The target is an archaeal Holliday junction resolvase, an enzyme that cuts four-way DNA junctions. The site on it combines a helical surface, rich in charged and hydrophobic side chains, with neighbouring strands.

Target sequence: MVKAIENYFLRNYDVSRMTMAEATDLRFKRPDLLFIQARRDCLHVIEVESTISRAFSDHHGFKQLSKYKGNYKWLALPYDEYLKAPERVDRECNRRGIGLILVSGIKHLRVWEEIQPTYRRGDFLRYYPEAEQEWYE

The binder is a nanobody, starting from this sequence: QVQLQESGGGLVQAGGSLRLSCAASGSISSFIYTGWYRQAPGKEREFVAAIFGDGSTMYADSVKGRFTISRDNAKNTVYLQMNSLKPEDTAVYYCAVTPGFLRSRFYWGQGTQVTVSS

Backbone model:
């Protein structure tokens, strides 16, 4: 699922840099995907959850995303999990300004943007030292 | 633009059966998803069962083996066969459809009451 989301963004966005985020601080769980469009203030942070239950848990999904720094924040879910509670997911995405990526299929995954995230002004790339170093290279 | 009409709800004894119907204003074979949801008082609406455009099905764990979703394209109707009903199945049952993947839009019916007495 993570690889399909990565490929989707590479095809559909002008991505200047993409990386798997690595834990650089023992206080943070790393986001699953981190990418930058043509400007350093277009930092996208993506958390991928396999279940609705994880998406709403205290240590995963929406709550974990609220702690991450980024200009755009996304939750990615399997479509069949989203369908278990679509109104609840939609409400939480809209309330937090978090975008929603859905993934459907088994062998040939389909990926799409269901909800657009809100833009958060700021220079957030500095919180991801490895990604910031790669940006200048 | 899509209108849904649920029917087949009612009062039934525990262990009994009901068949719910969801009739749609458009062709149900053109929808990528038709699902049944239920809402008990004081609870959020929860997933029950679904049938996809390709005919594949999905069930909540709490209803597997007891409920069967099916589609009759000639009648433009999706059915939920509910067997071995339990009091915890008591809820208003809703059907919902989505016609496409791009910006999935849910069209909801008005609901039909199912009451299972012990």
């Amino acid at each position: 699922m993570v690889k399909a989301i990565e490929n989707y963004f590479l095809r559909n966005y002008d991505v200047s840099r993409m990386t798997m985020a690595e834990a650089t601080d023992l206080r943070f769980k790393r986001p699953d995907l981190l990418f930058i469009q043509a400007r350093r203030d277009c930092l996208h942070v993506i958390e991928v959850e396999s279940t609705i239950s994880r998406a709403f848990s205290d240590h995963h999904g929406f709550k974990q995303l609220s702690k991450y720094k980024g200009n755009y924040k996304w939750l990615a879910l399997p479509y069949d999990e989203y369908l278990k509670a679509p109104e609840r997911v939609d409400r939480e995405c809209n309330r937090r300004g978090i975008g929603l990526i859905l993934v459907s299929g088994i062998k040939h995954l389909r990926v799409w943007e269901e909800i657009q995230p809100t833009y958060r002004r700021g220079d957030f790339l500095r919180y991801y030292p490895e990604a910031e170093q790669e940006w200048y290279e | 633009q899509v209108q849904l009409q649920e029917s087949g709800g009612g009062l039934v004894q525990a262990g009994g059966s009901l068949r719910l119907s969801c009739a749609a204003s458009g062709s149900i074979s053109s929808f990528i998803y038709t699902g049944w949801y239920r809402q008990a008082p004081g609870k959020e609406r929860e997933f029950v069962a679904a049938i996809f455009g390709d005919g594949s099905t999905m069930y909540a764990d709490s209803v597997k083996g007891r409920f069967t979703i099916s589609r009759d394209n000639a009648k433009n109707t999706v059915y939920l066969q509910m067997n071995s009903l339990k009091p915890e199945d008591t809820a208003v049952y809703y059907c919902a459809v989505t016609p496409g993947f791009l910006r999935s839009r849910f069209y909801w019916g008005q609901g039909t009451q199912v009451t299972v007495s012990s």

All structures and binding effects described here are computed predictions, not laboratory measurements. Residues are numbered sequentially along each chain, without an antibody numbering scheme.

At the start, binder Tyr33, Phe52 and Phe106 gather around target Leu83, while framework Glu44 and Arg45 form salt bridges with target Arg91 and Glu87. The binder's CDR3 loop reaches the strands at target Trp112 and Glu114.

## Variant 1

Leu102Gly + Ser104Thr is predicted to strengthen binding and becomes the working design. In CDR3, Leu102 only grazes target Arg110, whereas glycine makes a backbone hydrogen bond to target Trp112, perhaps through its greater conformational freedom. Threonine keeps serine's side-chain and backbone hydrogen bonds to target Glu114 and adds packing against target Tyr82. Either substitution, or both, could account for the gain.

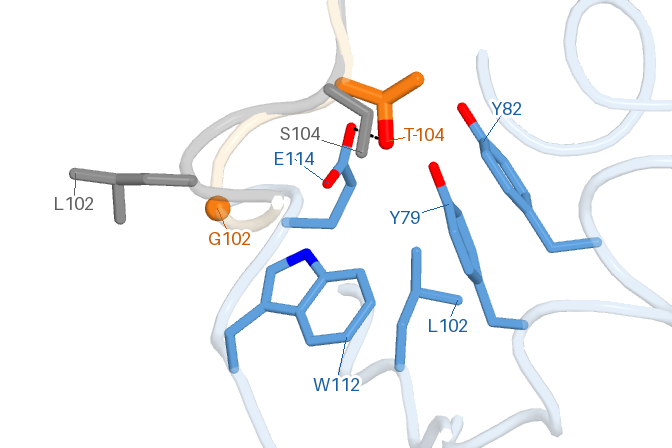
Leu102Gly + Ser104Thr, with old side chains gray, new ones orange, and target residues including Tyr82, Trp112 and Glu114 blue. Throughout, dashed lines are the polar contacts of just the one model drawn; the text goes by what most predictions agree on, which may be fewer bonds.

## Variant 2

Thr104Ile is predicted to bind worse, so threonine stays. Isoleucine keeps the backbone bond to target Glu114 and nestles among target Tyr79, Tyr82, Leu102 and Trp112, but has no hydroxyl for the side-chain bond. That polar contact seems to be worth more than extra hydrophobic packing.

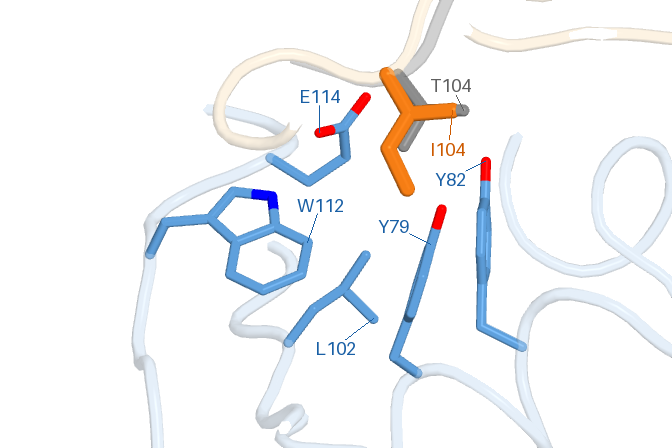
Thr104Ile with target Tyr79, Tyr82, Leu102, Trp112 and Glu114.

## Variant 3

With Thr98Val, predicted affinity is higher, and valine joins the working design. This CDR3 substitution exchanges a hydroxyl for a methyl group while preserving shape. Both residues only brush target Tyr79, so the contacts do not explain the gain.

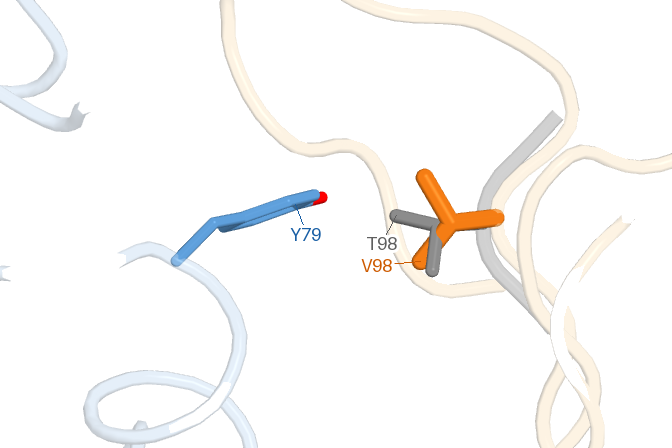
Thr98Val beside target Tyr79.

## Variant 4

Gly100Gln + Arg103Ile is superior by the score, and both CDR3 substitutions are carried forward. Position 100 has no stable target contact before or after. Binder Arg103 merely skims target Trp112 and Glu114, while isoleucine rests against Glu114. A compact, branched side chain may settle here more readily than a long, flexible one.

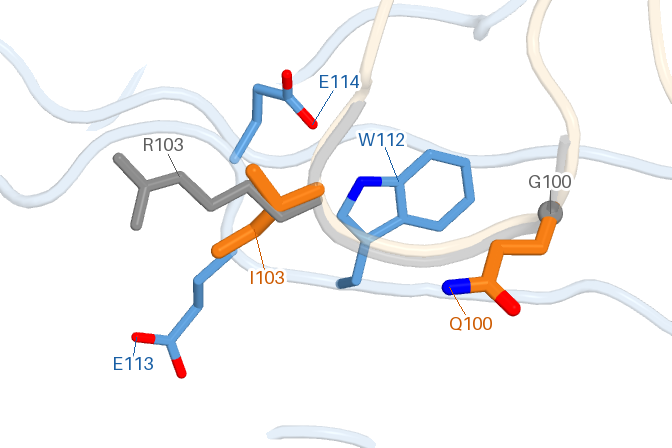
Gly100Gln + Arg103Ile with target Trp112, Glu113 and Glu114.

## Variant 5

Gly102Ala + Ile103Leu is predicted to weaken binding and is dropped. Alanine loses the backbone bond to target Trp112. Leucine leaves target Glu114 for Tyr79 and Trp112, gaining a backbone bond to Tyr79, while binder Phe101 loses its packing on target Tyr79, Ser104 and Arg110. The new contacts apparently fail to repay those lost.

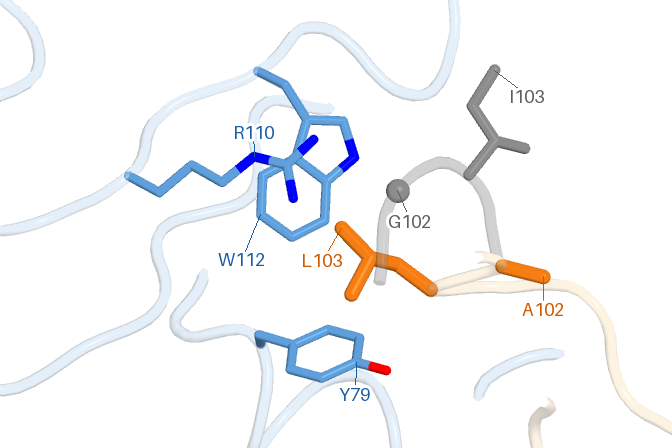
Gly102Ala + Ile103Leu near target Tyr79, Arg110 and Trp112, with the old binder laid onto the new pose.

## Variant 6

Predicted affinity is far lower with Gly102Phe, so glycine remains. The new ring lies against target Trp112, but the backbone hydrogen bond to that residue disappears. This single substitution suggests that close backbone approach matters more here than aromatic contact.

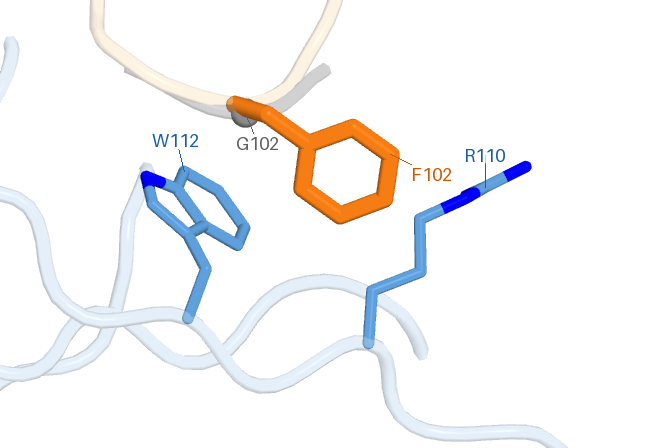
Gly102Phe beside target Arg110 and Trp112.

## Variant 7

Met58Phe + Thr104Ile is far inferior by the score and is discarded. In the working design, CDR2 Met58 lies against target Asp80 and Lys84, and binder Thr104 now hydrogen-bonds to target Tyr79 as well as Glu114. The variant cannot be placed reliably, so its contacts are unknown. Losing the hydroxyl probably hurts again, and a rigid ring may fit less well than flexible methionine.

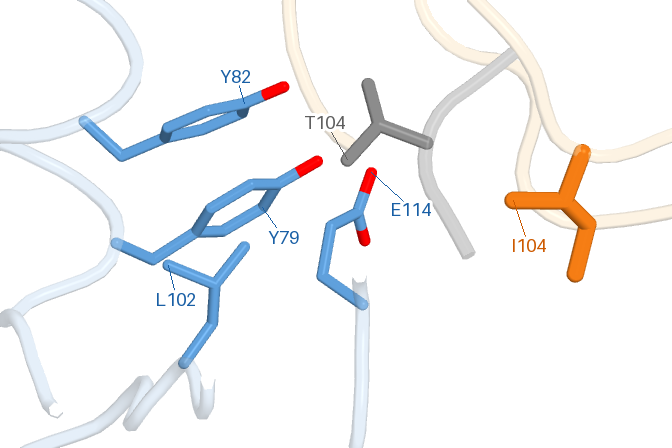
Thr104Ile near target Tyr79, Tyr82, Leu102 and Glu114, with the variant laid onto the earlier design's pose.

## Variant 8

Tyr33Gly + Gly102Glu is predicted to bind far worse, leaving the working design unchanged. Removing the CDR1 tyrosine ring ends its packing on target Leu83, and glutamate loses glycine's backbone bond to target Trp112. The binder shifts, and its Phe101 parts from target Tyr79 and Ser104. Two regions are disturbed together, so their costs cannot be separated.

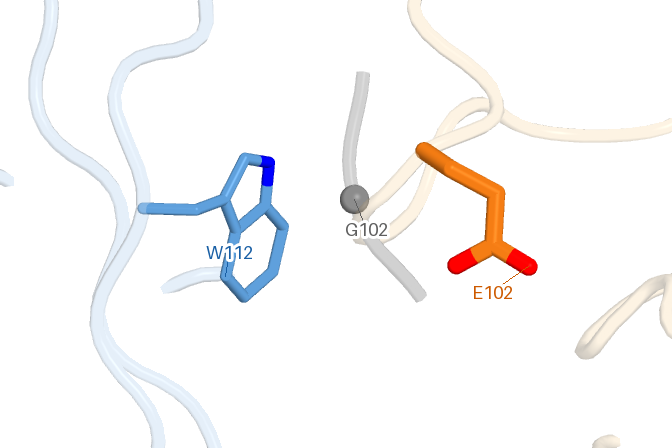
Gly102Glu beside target Trp112.

## Variant 9

Met58Lys lowers predicted affinity and is not kept. Lysine still touches target Asp80 and forms a salt bridge with it, but gives up methionine's contact with target Lys84. The cost of desolvating a charge, or of placing it near another lysine, may outweigh the ion pair.

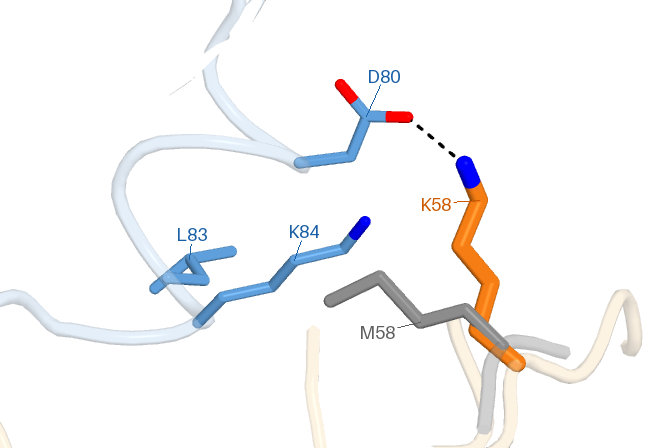
Met58Lys with target Asp80, Leu83 and Lys84.

## Variant 10

Phe52Asn + Ile103Arg is inferior by the score and is set aside. In CDR2, phenylalanine covers target Asp80 and Leu83, whereas the smaller, polar asparagine hardly reaches Asp80. Restoring arginine at binder position 103 gives up the packing on target Glu114. Both replace a hydrophobic contact with a looser one, which plausibly explains the decline.

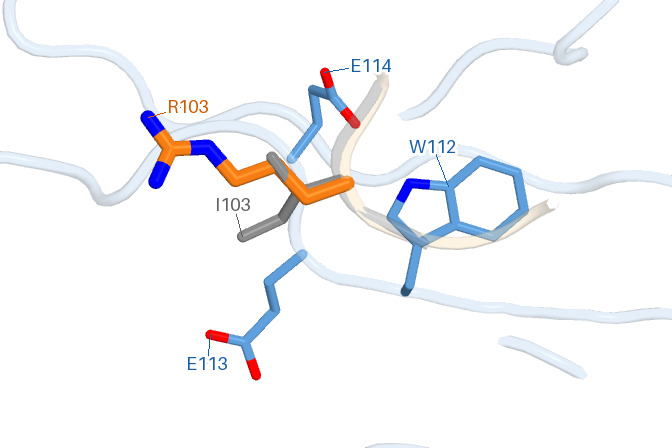
Ile103Arg with target Trp112, Glu113 and Glu114.

## Variant 11

Gly102Pro + Ile103Lys is predicted to weaken binding, and neither is retained. Proline preserves the backbone bond to target Trp112 and adds packing there. Lysine, like arginine, makes only glancing contact with target Trp112 and Glu114. The penalty could come from losing isoleucine's packing or from proline stiffening the loop.

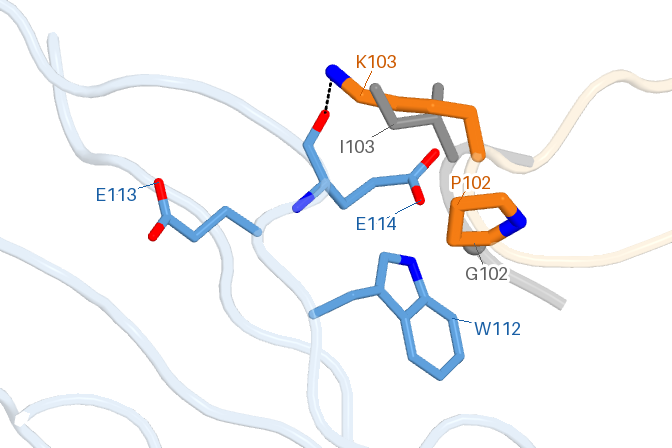
Gly102Pro + Ile103Lys with target Trp112, Glu113 and Glu114.

## Variant 12

For Tyr33Asp + Phe101Leu, predicted affinity is lower, and the working design stands. Aspartate trades packing on target Leu83 for a hydrogen bond to target Tyr79. In CDR3, leucine retains phenylalanine's contacts with target Arg110 and Trp112 but not with target Tyr79 and Ser104. The binder shifts and its Gly102 loses the backbone bond, suggesting that one or both rings help hold the pose.

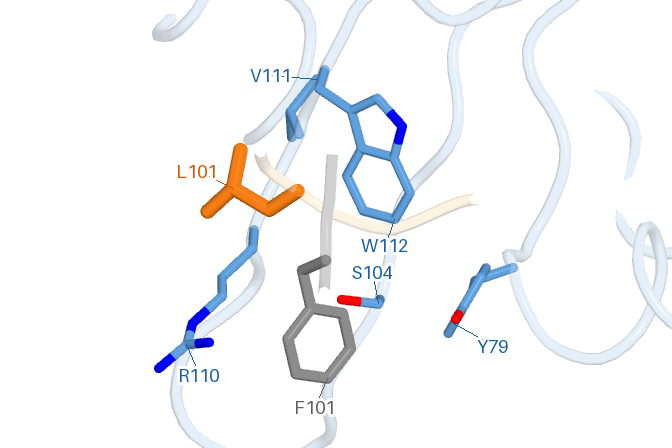
Phe101Leu with target Tyr79, Ser104, Arg110 and Trp112.

## Variant 13

Phe101Tyr + Ile103Tyr is predicted to bind worse and is dropped. Binder Tyr101 has no lasting target contact, while Tyr103 takes over packing on target Tyr79, Arg110 and Trp112 and makes a backbone bond to Tyr79. The loop's backbone bonds to target Trp112 and Glu114 both vanish. Covering this patch from another position seems to cost the loop its alignment.

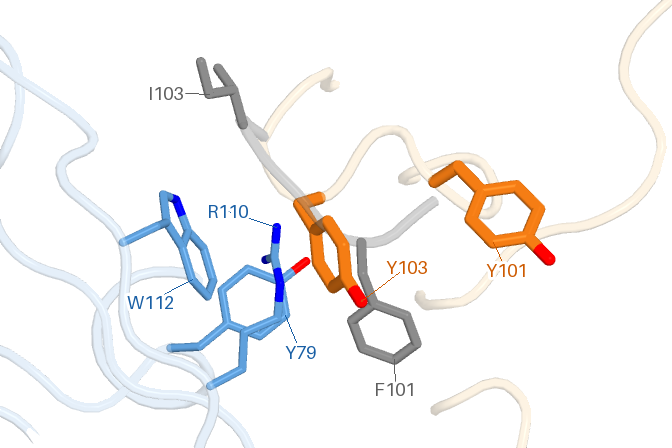
Phe101Tyr + Ile103Tyr near target Tyr79, Arg110 and Trp112, with the old binder laid onto the new pose.

## Variant 14

Thr104Glu + Phe106Tyr is predicted to weaken binding greatly and is discarded. No dependable pose emerges, so only the old contacts offer clues. Glutamate would put a negative charge beside target Glu114, threonine's hydrogen-bond partner. Tyrosine would add a hydroxyl where CDR3 Phe106 meets the nonpolar target Leu83 and Pro86. Either could be unfavorable.

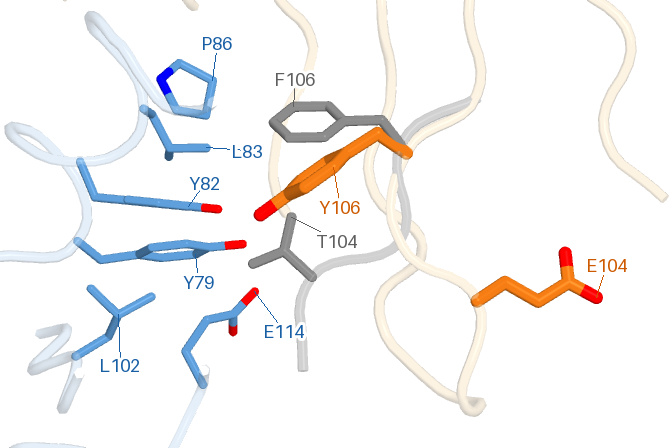
Thr104Glu + Phe106Tyr near target Tyr79, Leu83, Pro86 and Glu114, with the variant laid onto the earlier design's pose.

## Variant 15

With Tyr33Trp + Phe101Glu, predicted affinity is far lower, and neither substitution is kept. The binder's placement is too uncertain to assign contacts. Tryptophan may crowd target Leu83, where tyrosine fits, and glutamate probably cannot replace a ring spanning target Tyr79, Ser104, Arg110 and Trp112.

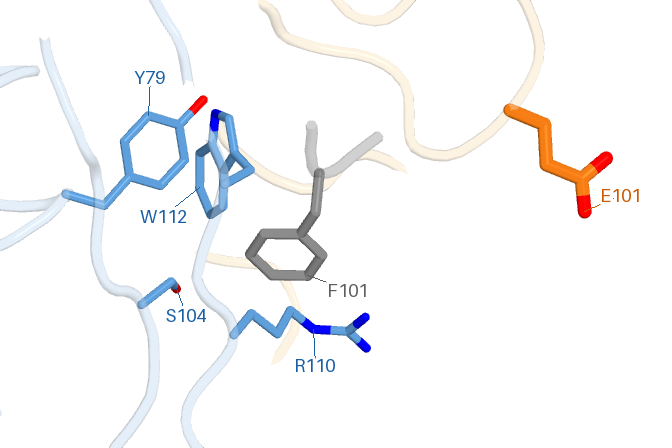
Phe101Glu near target Tyr79, Ser104, Arg110 and Trp112, with the variant laid onto the earlier design's pose.

## The resulting design

The best design overall is variant 4, carrying Thr98Val + Gly100Gln + Leu102Gly + Arg103Ile + Ser104Thr, all in CDR3. It is predicted to bind far better than the start, and its interface is modelled with confidence.

Final sequence: QVQLQESGGGLVQAGGSLRLSCAASGSISSFIYTGWYRQAPGKEREFVAAIFGDGSTMYADSVKGRFTISRDNAKNTVYLQMNSLKPEDTAVYYCAVVPQFGITRFYWGQGTQVTVSS

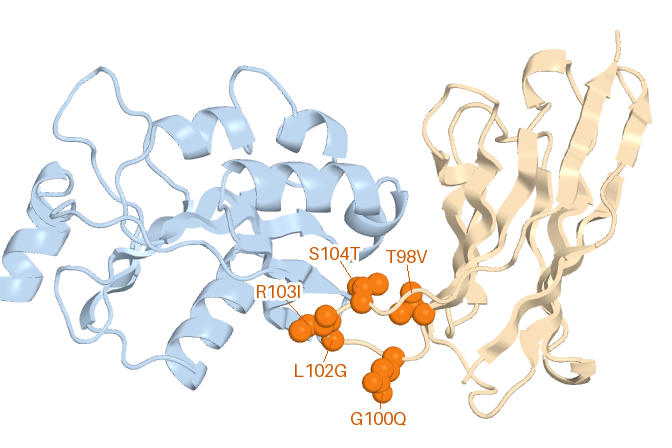
The whole final complex, with the target pale blue, the binder pale orange and side chains that differ from the start as orange spheres.

On the target's helical surface, the predictions favor aromatic packing around Leu83, supplied by binder Tyr33, Phe52 and Phe106, and a flexible, uncharged Met58 against target Asp80 and Lys84. The framework adds its two salt bridges, a bond from Tyr37 to the target Leu83 backbone, and Phe47 against target Lys84, though no variant tests these.

Along the strands, they favor binder Phe101 spanning target Tyr79 and Trp112, glycine at 102 for the backbone bond, hydrophobic isoleucine at 103, and threonine at 104 to hydrogen-bond with target Glu114. Valine at 98 is also favored, without an evident contact to explain it.

They disfavor bulk at binder position 102 and loss of the hydroxyl at 104. Every variant that introduces a charge or replaces an interface aromatic also fares worse, although most carry two substitutions. New contacts that come at the expense of CDR3's hydrogen bonds to the strands are consistently predicted to be a poor trade.